Designing a minibinder against a TerB family protein

The target is a TerB family tellurite resistance protein from Bacteroidota, possibly a single domain of it.

Target sequence: MNKLLPFGDRAFEITFGKIASIKVFKPYLNEIVNAISMGEFDKIKLDKILISHKIKNVSDIKEETLDLLLFYISFILDDNLITEKELANLKTLKRIFKIREGDFYRFRRDKIQEILNKQFKRIYEDNIIDNKEAILKVGLQELFDLGYDQFQELSKNEVKAALERGADLNDLDAVIKLSSSKNS

Starting binder: MSEEDERELLFLSAEIVRNFLKGNKKRVEELVRRAGEVSEEFAEIVGNDPALGVIVSVAILIRAARQ

In silico complex, binder last:
Amino acid sequence: MNKLLPFGDRAFEITFGKIASIKVFKPYLNEIVNAISMGEFDKIKLDKILISHKIKNVSDIKEETLDLLLFYISFILDDNLITEKELANLKTLKRIFKIREGDFYRFRRDKIQEILNKQFKRIYEDNIIDNKEAILKVGLQELFDLGYDQFQELSKNEVKAALERGADLNDLDAVIKLSSSKNS
Amino acid sequence: MSEEDERELLFLSAEIVRNFLKGNKKRVEELVRRAGEVSEEFAEIVGNDPALGVIVSVAILIRAARQ
């Protein structure tokens, strides 16, 4: 084991600890969040929580688990940095909660739209190309299991708006000519 | 990166976004690959991910317009 920090960086557990301190969920979700924050959450723990709350299948609380994951995604995206560990942990939670491809889009399209719009604005204001460390290798599409056509539908209006603030596509030839003139 | 490569990347970025807005995924994928051949930094950031390619292409266009 290769520990780099003396106090043990458990960012996933720490993040869910912070979530527990700022948001109150339904009782069974609070138990799930607390178990994650303590490093005690797995499929066996989930099943025990569900039984104690008389929930037959995790699919019976799918919308609630989607809301929990969307809250987590929003929370970690506020600081721009998604690590490979965070992405892997998200995939593990999706598997444990039995969240299928398409569930985010089907049940929570408007929330995904909100999160994507916020991230596009931040990326374009922060000039992501100069910062290789930001959310460079995590596709926003992958966070929500979006197909390309779904991503296009959710993102096209904000892409248009970002270009209108910075550069109109219809004026692209003018921008290219100005660059050539200055540098030739 | 050469001045020719910089101009080609800008052109490819515009084409990526135009084809994205038209819904032409196949063309976006082809253009993203070509942009990565022109710019090592684009390839490192984007790989072959068409959605990320669009995001970076918009940033390239906005930066060019501000200059």

Every structure and binding outcome here comes from prediction, and none from experiment.

1. What does Glu41Phe + Leu61Met do to the starting binder? Its Glu41 grazes target Ile129 and Lys132, while Leu61 rests on target Leu163 and Leu172. The pair is predicted to be neutral, so the start remains the running best. Phe41 settles against Ile129, and Met61 adds target Leu169, its flexible chain apparently a fair substitute for leucine.

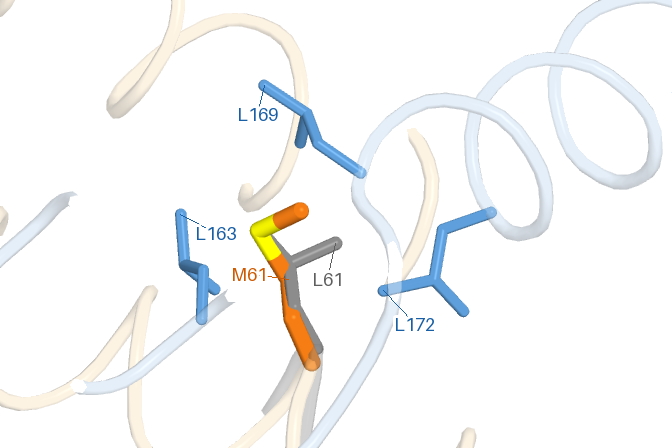
Leu61Met beside target Leu163, Leu169 and Leu172, with the old side chain gray, the new one orange and target residues blue. Dashes in these pictures mark polar contacts in a single prediction; the text goes by what most predictions agree on, which may be fewer bonds.

2. How does Pro50Met + Ala51Ser + Ile55Leu compare? Pro50 touches target Tyr148, Ala51 meets Gln141 and Phe151, and Ile55 sits against Phe120, Ile123 and Phe151. This candidate is also predicted to be neutral and is set aside. Met50 and Ser51 keep the same partners, while Leu55 trades Phe151 for Leu140, probably preserving similar hydrophobic packing.

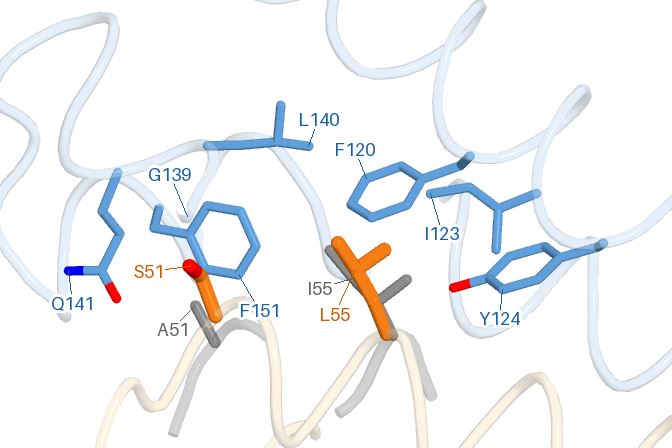
Ile55Leu and Ala51Ser with target Phe120, Ile123, Leu140, Gln141 and Phe151.

3. What follows from Ala14Ile + Gly23Gln + Asp49Tyr? Ala14, in the first helix, touches target Leu172; loop residues Gly23 and Asp49 only brush target Gln152 and Gln141, respectively. The combination is predicted to be beneficial and becomes the running best. Ile14 extends to Asp173 and Ile176, Gln23 lies against Gln152, and Tyr49 meets Gly139 and hydrogen-bonds to Glu142. Larger side chains plausibly fill unused space, though none can be credited alone.

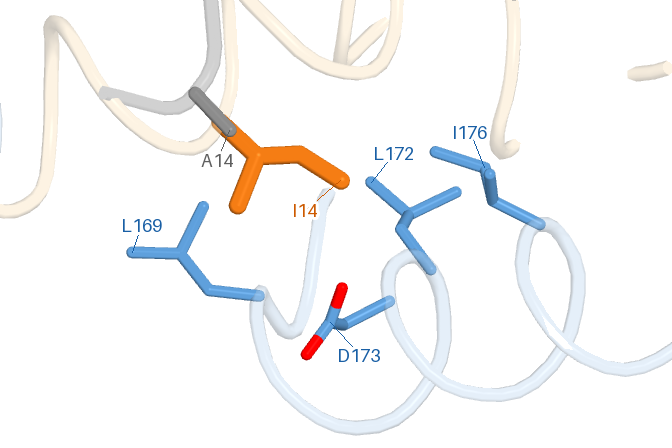
Ala14Ile near target Leu169, Leu172, Asp173 and Ile176.

4. What is the effect of Phe20Ser + Leu21Phe in the first helix? Phe20 lies against target Gln152, Lys156 and Val159, with a backbone hydrogen bond to Gln152, and Leu21 touches target Lys160. The change is predicted to be strongly deleterious, leaving no reliable binding arrangement. Serine gives up a broad nonpolar surface, which a ring placed next door may be unable to replace.

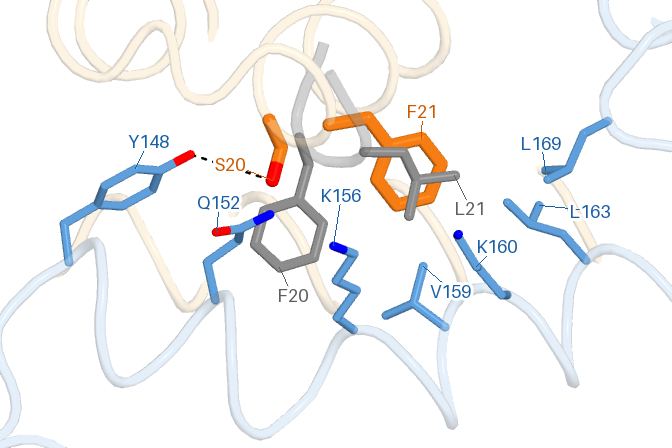
Phe20Ser and Leu21Phe with target Gln152, Lys156, Val159 and Lys160.

5. And Phe20Ile + Leu61Phe? Phe20 has the contacts just described, and Leu61, in the fourth helix, rests on target Leu172. This pair is predicted to be severely deleterious, and the binder cannot be placed with confidence. Both positions stay hydrophobic, so shape may matter: isoleucine lacks the flat ring at 20, and phenylalanine may crowd 61.

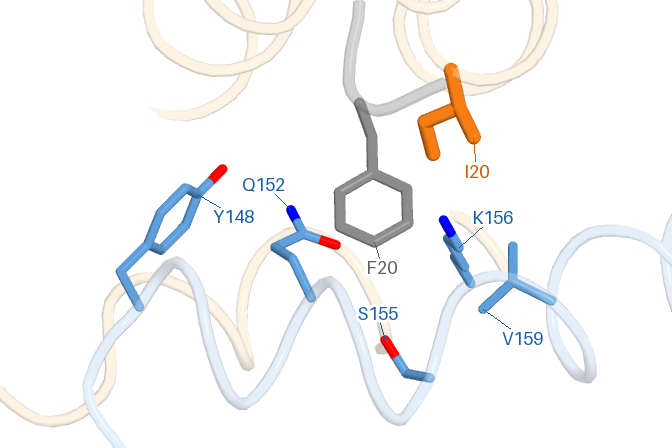
Phe20Ile beside target Tyr148, Gln152, Lys156 and Val159.

6. How does the fourth helix respond to Leu52Ile + Ala64Pro? Leu52 contacts target Leu136, and Ala64 skims target Leu172. Together the mutations are predicted to be highly deleterious. Ile52 only grazes Gln141 and Phe151, Pro64 has no lasting partner, and binder Ala65 leaves target Ala167. Proline lacks the amide hydrogen needed for helical hydrogen bonding, making it the likelier culprit.

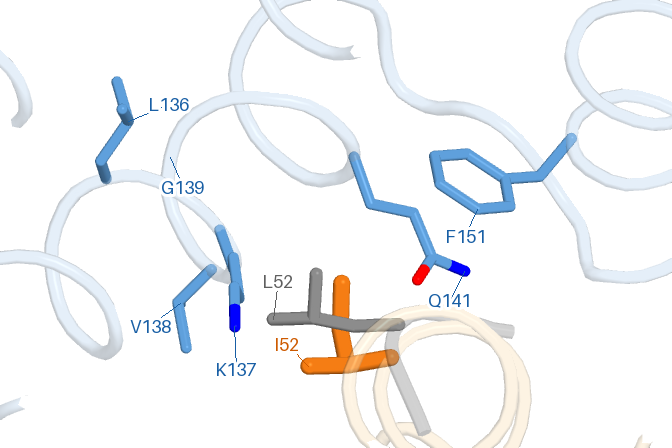
Leu52Ile near target Leu136, Gln141 and Phe151.

7. What happens with Ile14Lys + Tyr49Asp? Ile14 covers target Leu172, Asp173 and Ile176, while Tyr49 touches Gly139 and hydrogen-bonds to Glu142. The result is predicted to be deleterious. Lys14 reaches only Leu169, and Asp49 hydrogen-bonds to Gln141 instead. Charged groups probably serve these patches less well than nonpolar bulk, although the two effects cannot be separated.

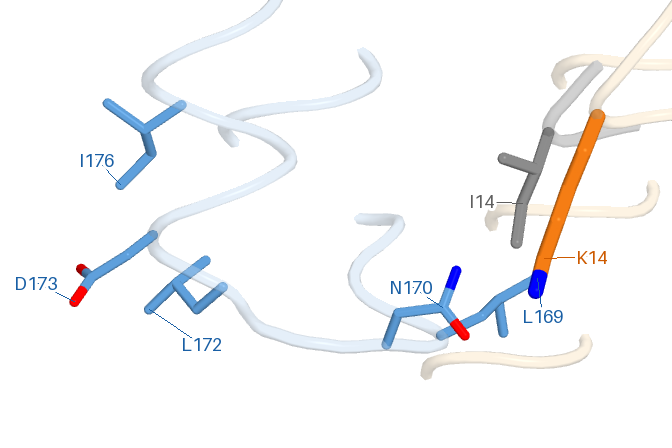
Ile14Lys with target Leu169, Leu172, Asp173 and Ile176.

8. How does Phe20Leu + Val56Trp + Ala59Phe fare? Phe20 lies along target Gln152, Lys156 and Val159; Val56 touches Ile129, and Ala59 touches Tyr124 and Ile129. The candidate is predicted to be strongly deleterious, with no dependable complex emerging. Large rings at 56 and 59 could push the fourth helix away, and losing the ring at 20 may also contribute.

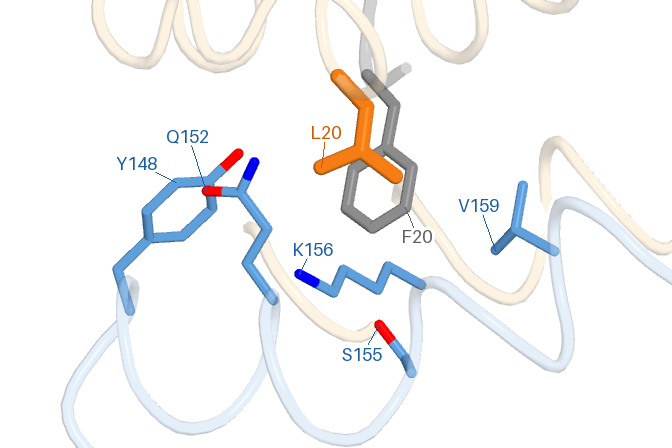
Phe20Leu beside target Tyr148, Gln152, Lys156 and Val159.

9. What about Phe20Thr + Leu52Val? These replace the binder's ring against target Gln152, Lys156 and Val159 and its leucine against target Leu136. The pair is predicted to be severely deleterious, and the docking becomes uncertain. Both replacements are smaller and branch close to the backbone, so they may leave gaps and weaken their helices.

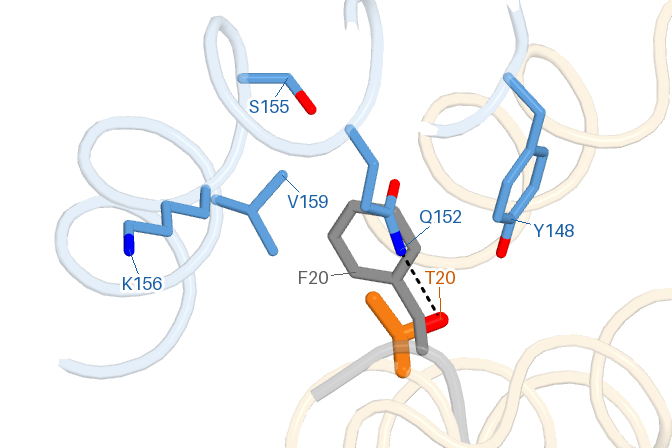
Phe20Thr near target Tyr148, Gln152, Lys156 and Val159.

10. What comes of Ile45Phe + Ile55Val? Ile45, in the third helix, meets target Ile129 and Leu136, and Ile55 nestles among target Phe120, Ile123, Tyr124 and Phe151. The mutations are predicted to be highly deleterious, yielding no trustworthy placement. Valine may underfill that largely aromatic pocket, phenylalanine may be too wide at 45, or both.

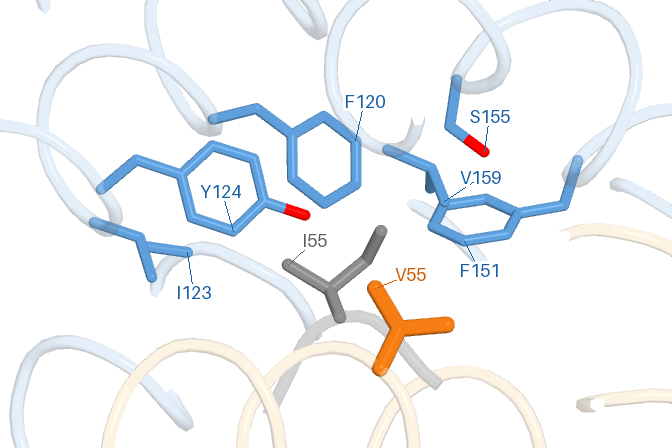
Ile55Val among target Phe120, Ile123, Tyr124 and Phe151.

11. Where does Val28Leu + Tyr49Ser + Ala51Tyr lead? Val28 touches target Tyr148, Tyr49 engages Gly139 and Glu142, and Ala51 sits against Tyr148 and Phe151. This set is predicted to be deleterious. Leu28 keeps its partner, but Ser49 makes no stable contact, Tyr51 exchanges Tyr148 for Gln141, and binder Ile55 loses target Tyr124. Removing the ring at 49 or adding bulk at 51 could be responsible.

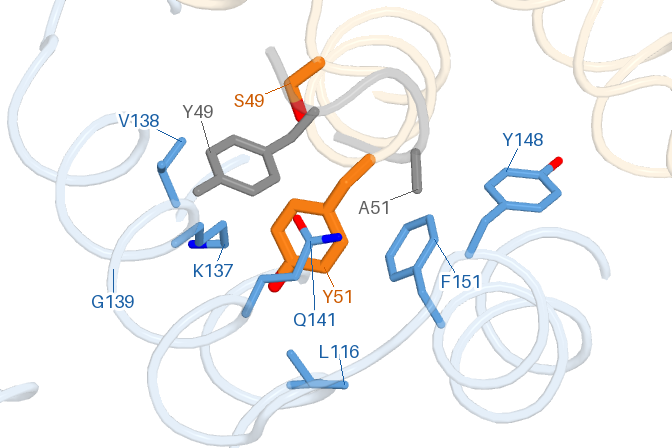
Ala51Tyr and Tyr49Ser with target Gly139, Gln141, Tyr148 and Phe151.

12. What does Lys25Arg + Leu52Ile do? Lys25, in the second helix, leans on target Tyr148, and Leu52 contacts target Leu136. The pair is predicted to be beneficial and is carried forward as the running best. Arg25 retains Tyr148 and forms a salt bridge with Asp149, while Ile52 now sits against Gln141 and Phe151. Either could help, offsetting the lost hydrogen bond from binder Tyr49 to target Glu142. Since Ile52 is tolerated here, Pro64 looks more responsible for candidate 6.

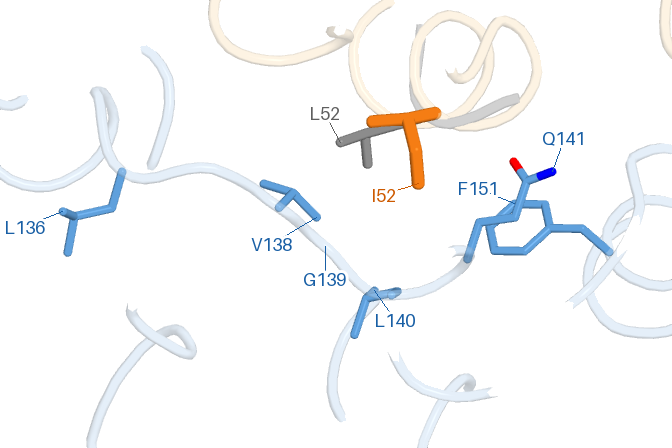
Leu52Ile with target Leu136, Leu140, Gln141 and Phe151.

13. How does Ile55Lys + Ile62Leu turn out? Ile55 occupies the pocket of target Phe120, Ile123, Tyr124 and Phe151, and Ile62 rests on Tyr124. The change is predicted to be strongly deleterious, with no convincing bound arrangement. Burying a charge among nonpolar groups is costly, so lysine is a likelier cause than the conservative swap at 62.

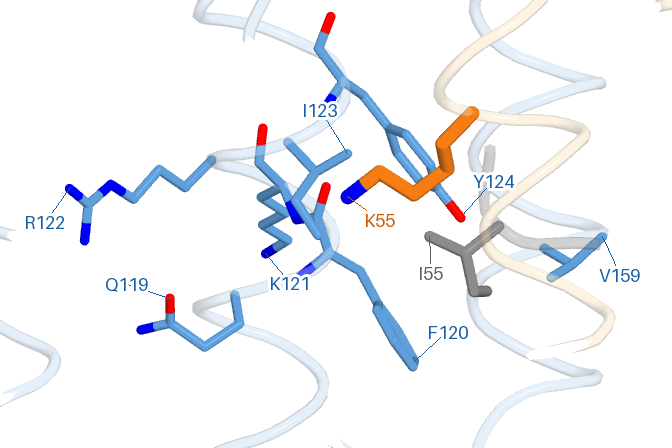
Ile55Lys, superimposed on the earlier design's pose, with target Phe120, Ile123, Tyr124 and Val159.

14. What results from Val54Phe + Arg66Lys in the fourth helix? Val54 scarcely reaches target Val159, and Arg66 brushes target Tyr124, Glu125 and Asn127. This candidate is predicted to be beneficial and takes over as the running best. Phe54 lies against Lys156 and Val159, Lys66 has no persistent contact, and binder Ile55 gains a backbone hydrogen bond with target Tyr124. The ring plausibly fills space that valine left open, though it is not tested alone.

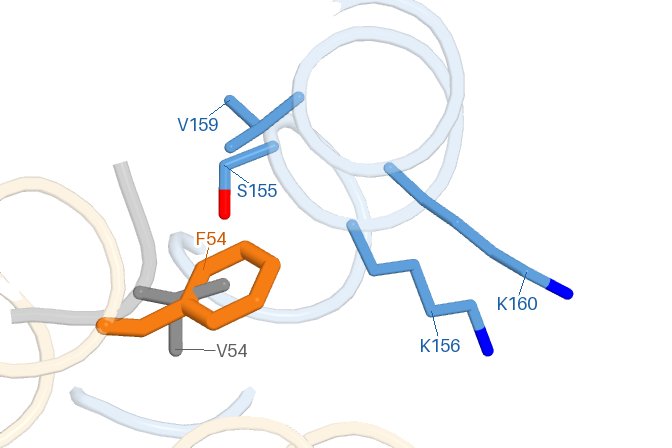
Val54Phe beside target Ser155, Lys156, Val159 and Lys160.

15. What is the outcome of Glu15Asp + Phe20Pro + Ile45Val? Glu15 has no regular target partner, Phe20 now touches target Tyr148 and Gln152, keeping its backbone hydrogen bond, and Ile45 meets target Leu136. The combination is predicted to be severely deleterious, and no binding mode is well supported. Proline removes the aromatic surface and probably distorts the first helix, while valine may shorten the reach toward Leu136.

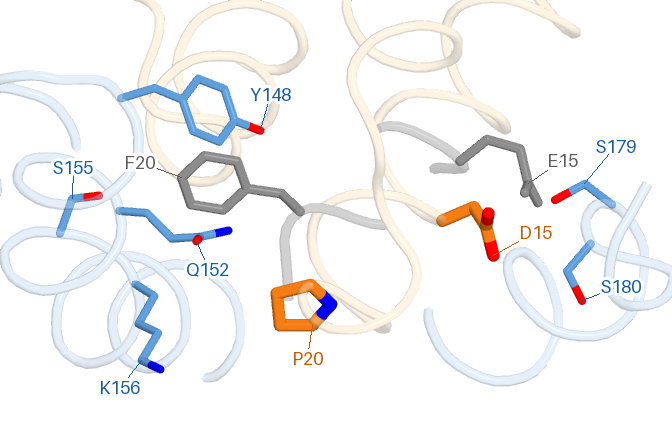
Phe20Pro and Glu15Asp, superimposed on the earlier design's pose, with target Tyr148, Gln152, Lys156 and Ser179.

16. How does Lys22Ser + Leu61Tyr compare? Lys22 makes no sustained contact, whereas Leu61 sits against target Leu163 and Leu172. The pair is predicted to be highly deleterious, leaving the binder's position unresolved. Methionine was tolerated at 61, but both candidates with a ring there fared badly, suggesting a site suited to slimmer nonpolar chains.

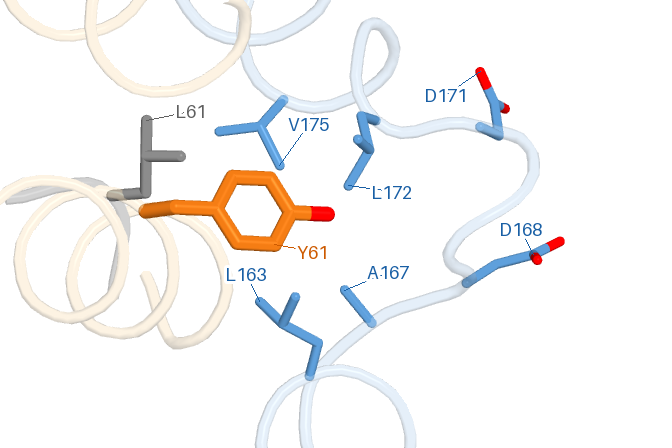
Leu61Tyr near target Leu163, Ala167, Leu172 and Val175.

17. What does Leu21Trp + Ile45Glu bring? Leu21 touches target Lys160, and Ile45 touches target Leu136. The mutations are predicted to be strongly deleterious. Trp21 adds Leu169 and Glu45 adds Ile135, but binder Phe54 loses target Lys156 and binder Ala59 loses target Ile129. A carboxylate beside hydrophobic side chains is probably unfavorable, and the bulky tryptophan may also disturb the fit.

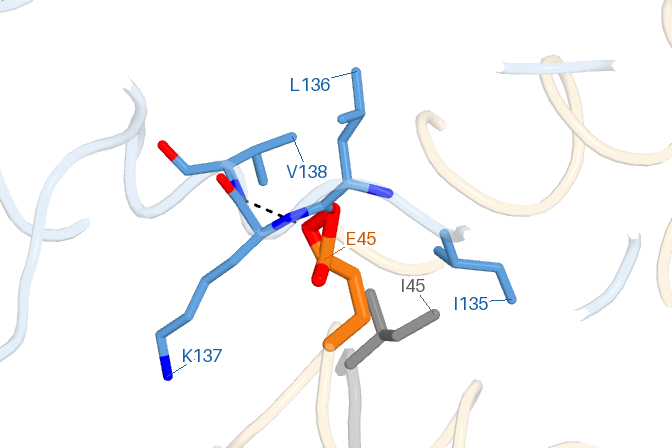
Ile45Glu with target Ile135, Leu136, Lys137 and Val138.

The best design overall is candidate 14, carrying Ala14Ile + Gly23Gln + Lys25Arg + Asp49Tyr + Leu52Ile + Val54Phe + Arg66Lys. It is predicted to be far better than the start, with a confidently modelled interface.

Final binder: MSEEDERELLFLSIEIVRNFLKQNRKRVEELVRRAGEVSEEFAEIVGNYPAIGFIVSVAILIRAAKQ

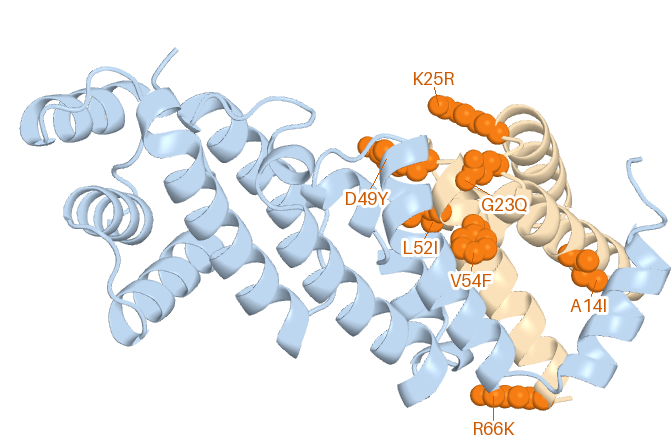
The final complex, with the target pale blue, the binder pale orange and side chains that differ from the start shown as orange spheres.

The predictions favor a nonpolar face on the binder's fourth helix. Ile55, Val58, Ala59 and Ile62 surround target Tyr124, with Ile55 also reaching Phe120, Phe151 and Val159. Position 55 accepts isoleucine or leucine, and 61 accepts leucine or methionine against target Leu163 and Leu172. Phenylalanine appears to suit 54, beside target Lys156 and Val159.

Elsewhere, the models favor keeping Phe20 against target Tyr148 and Gln152, since every candidate replacing it lost a reliable pose. They also favor Ile14 against target Ile176, Ile45 against Leu136, Tyr49 near Glu142, and Ala51 and Ile52 by Phe151. Arg25 remains on target Tyr148, although its salt bridge is not seen in the final model.

The predictions argue against charge at binder positions 14, 45 and 55, short side chains at 49, valine at 55, rings at 21, 45, 51, 56, 59 and 61, and new prolines within helices. Because every candidate combines mutations, each of these preferences remains an inference.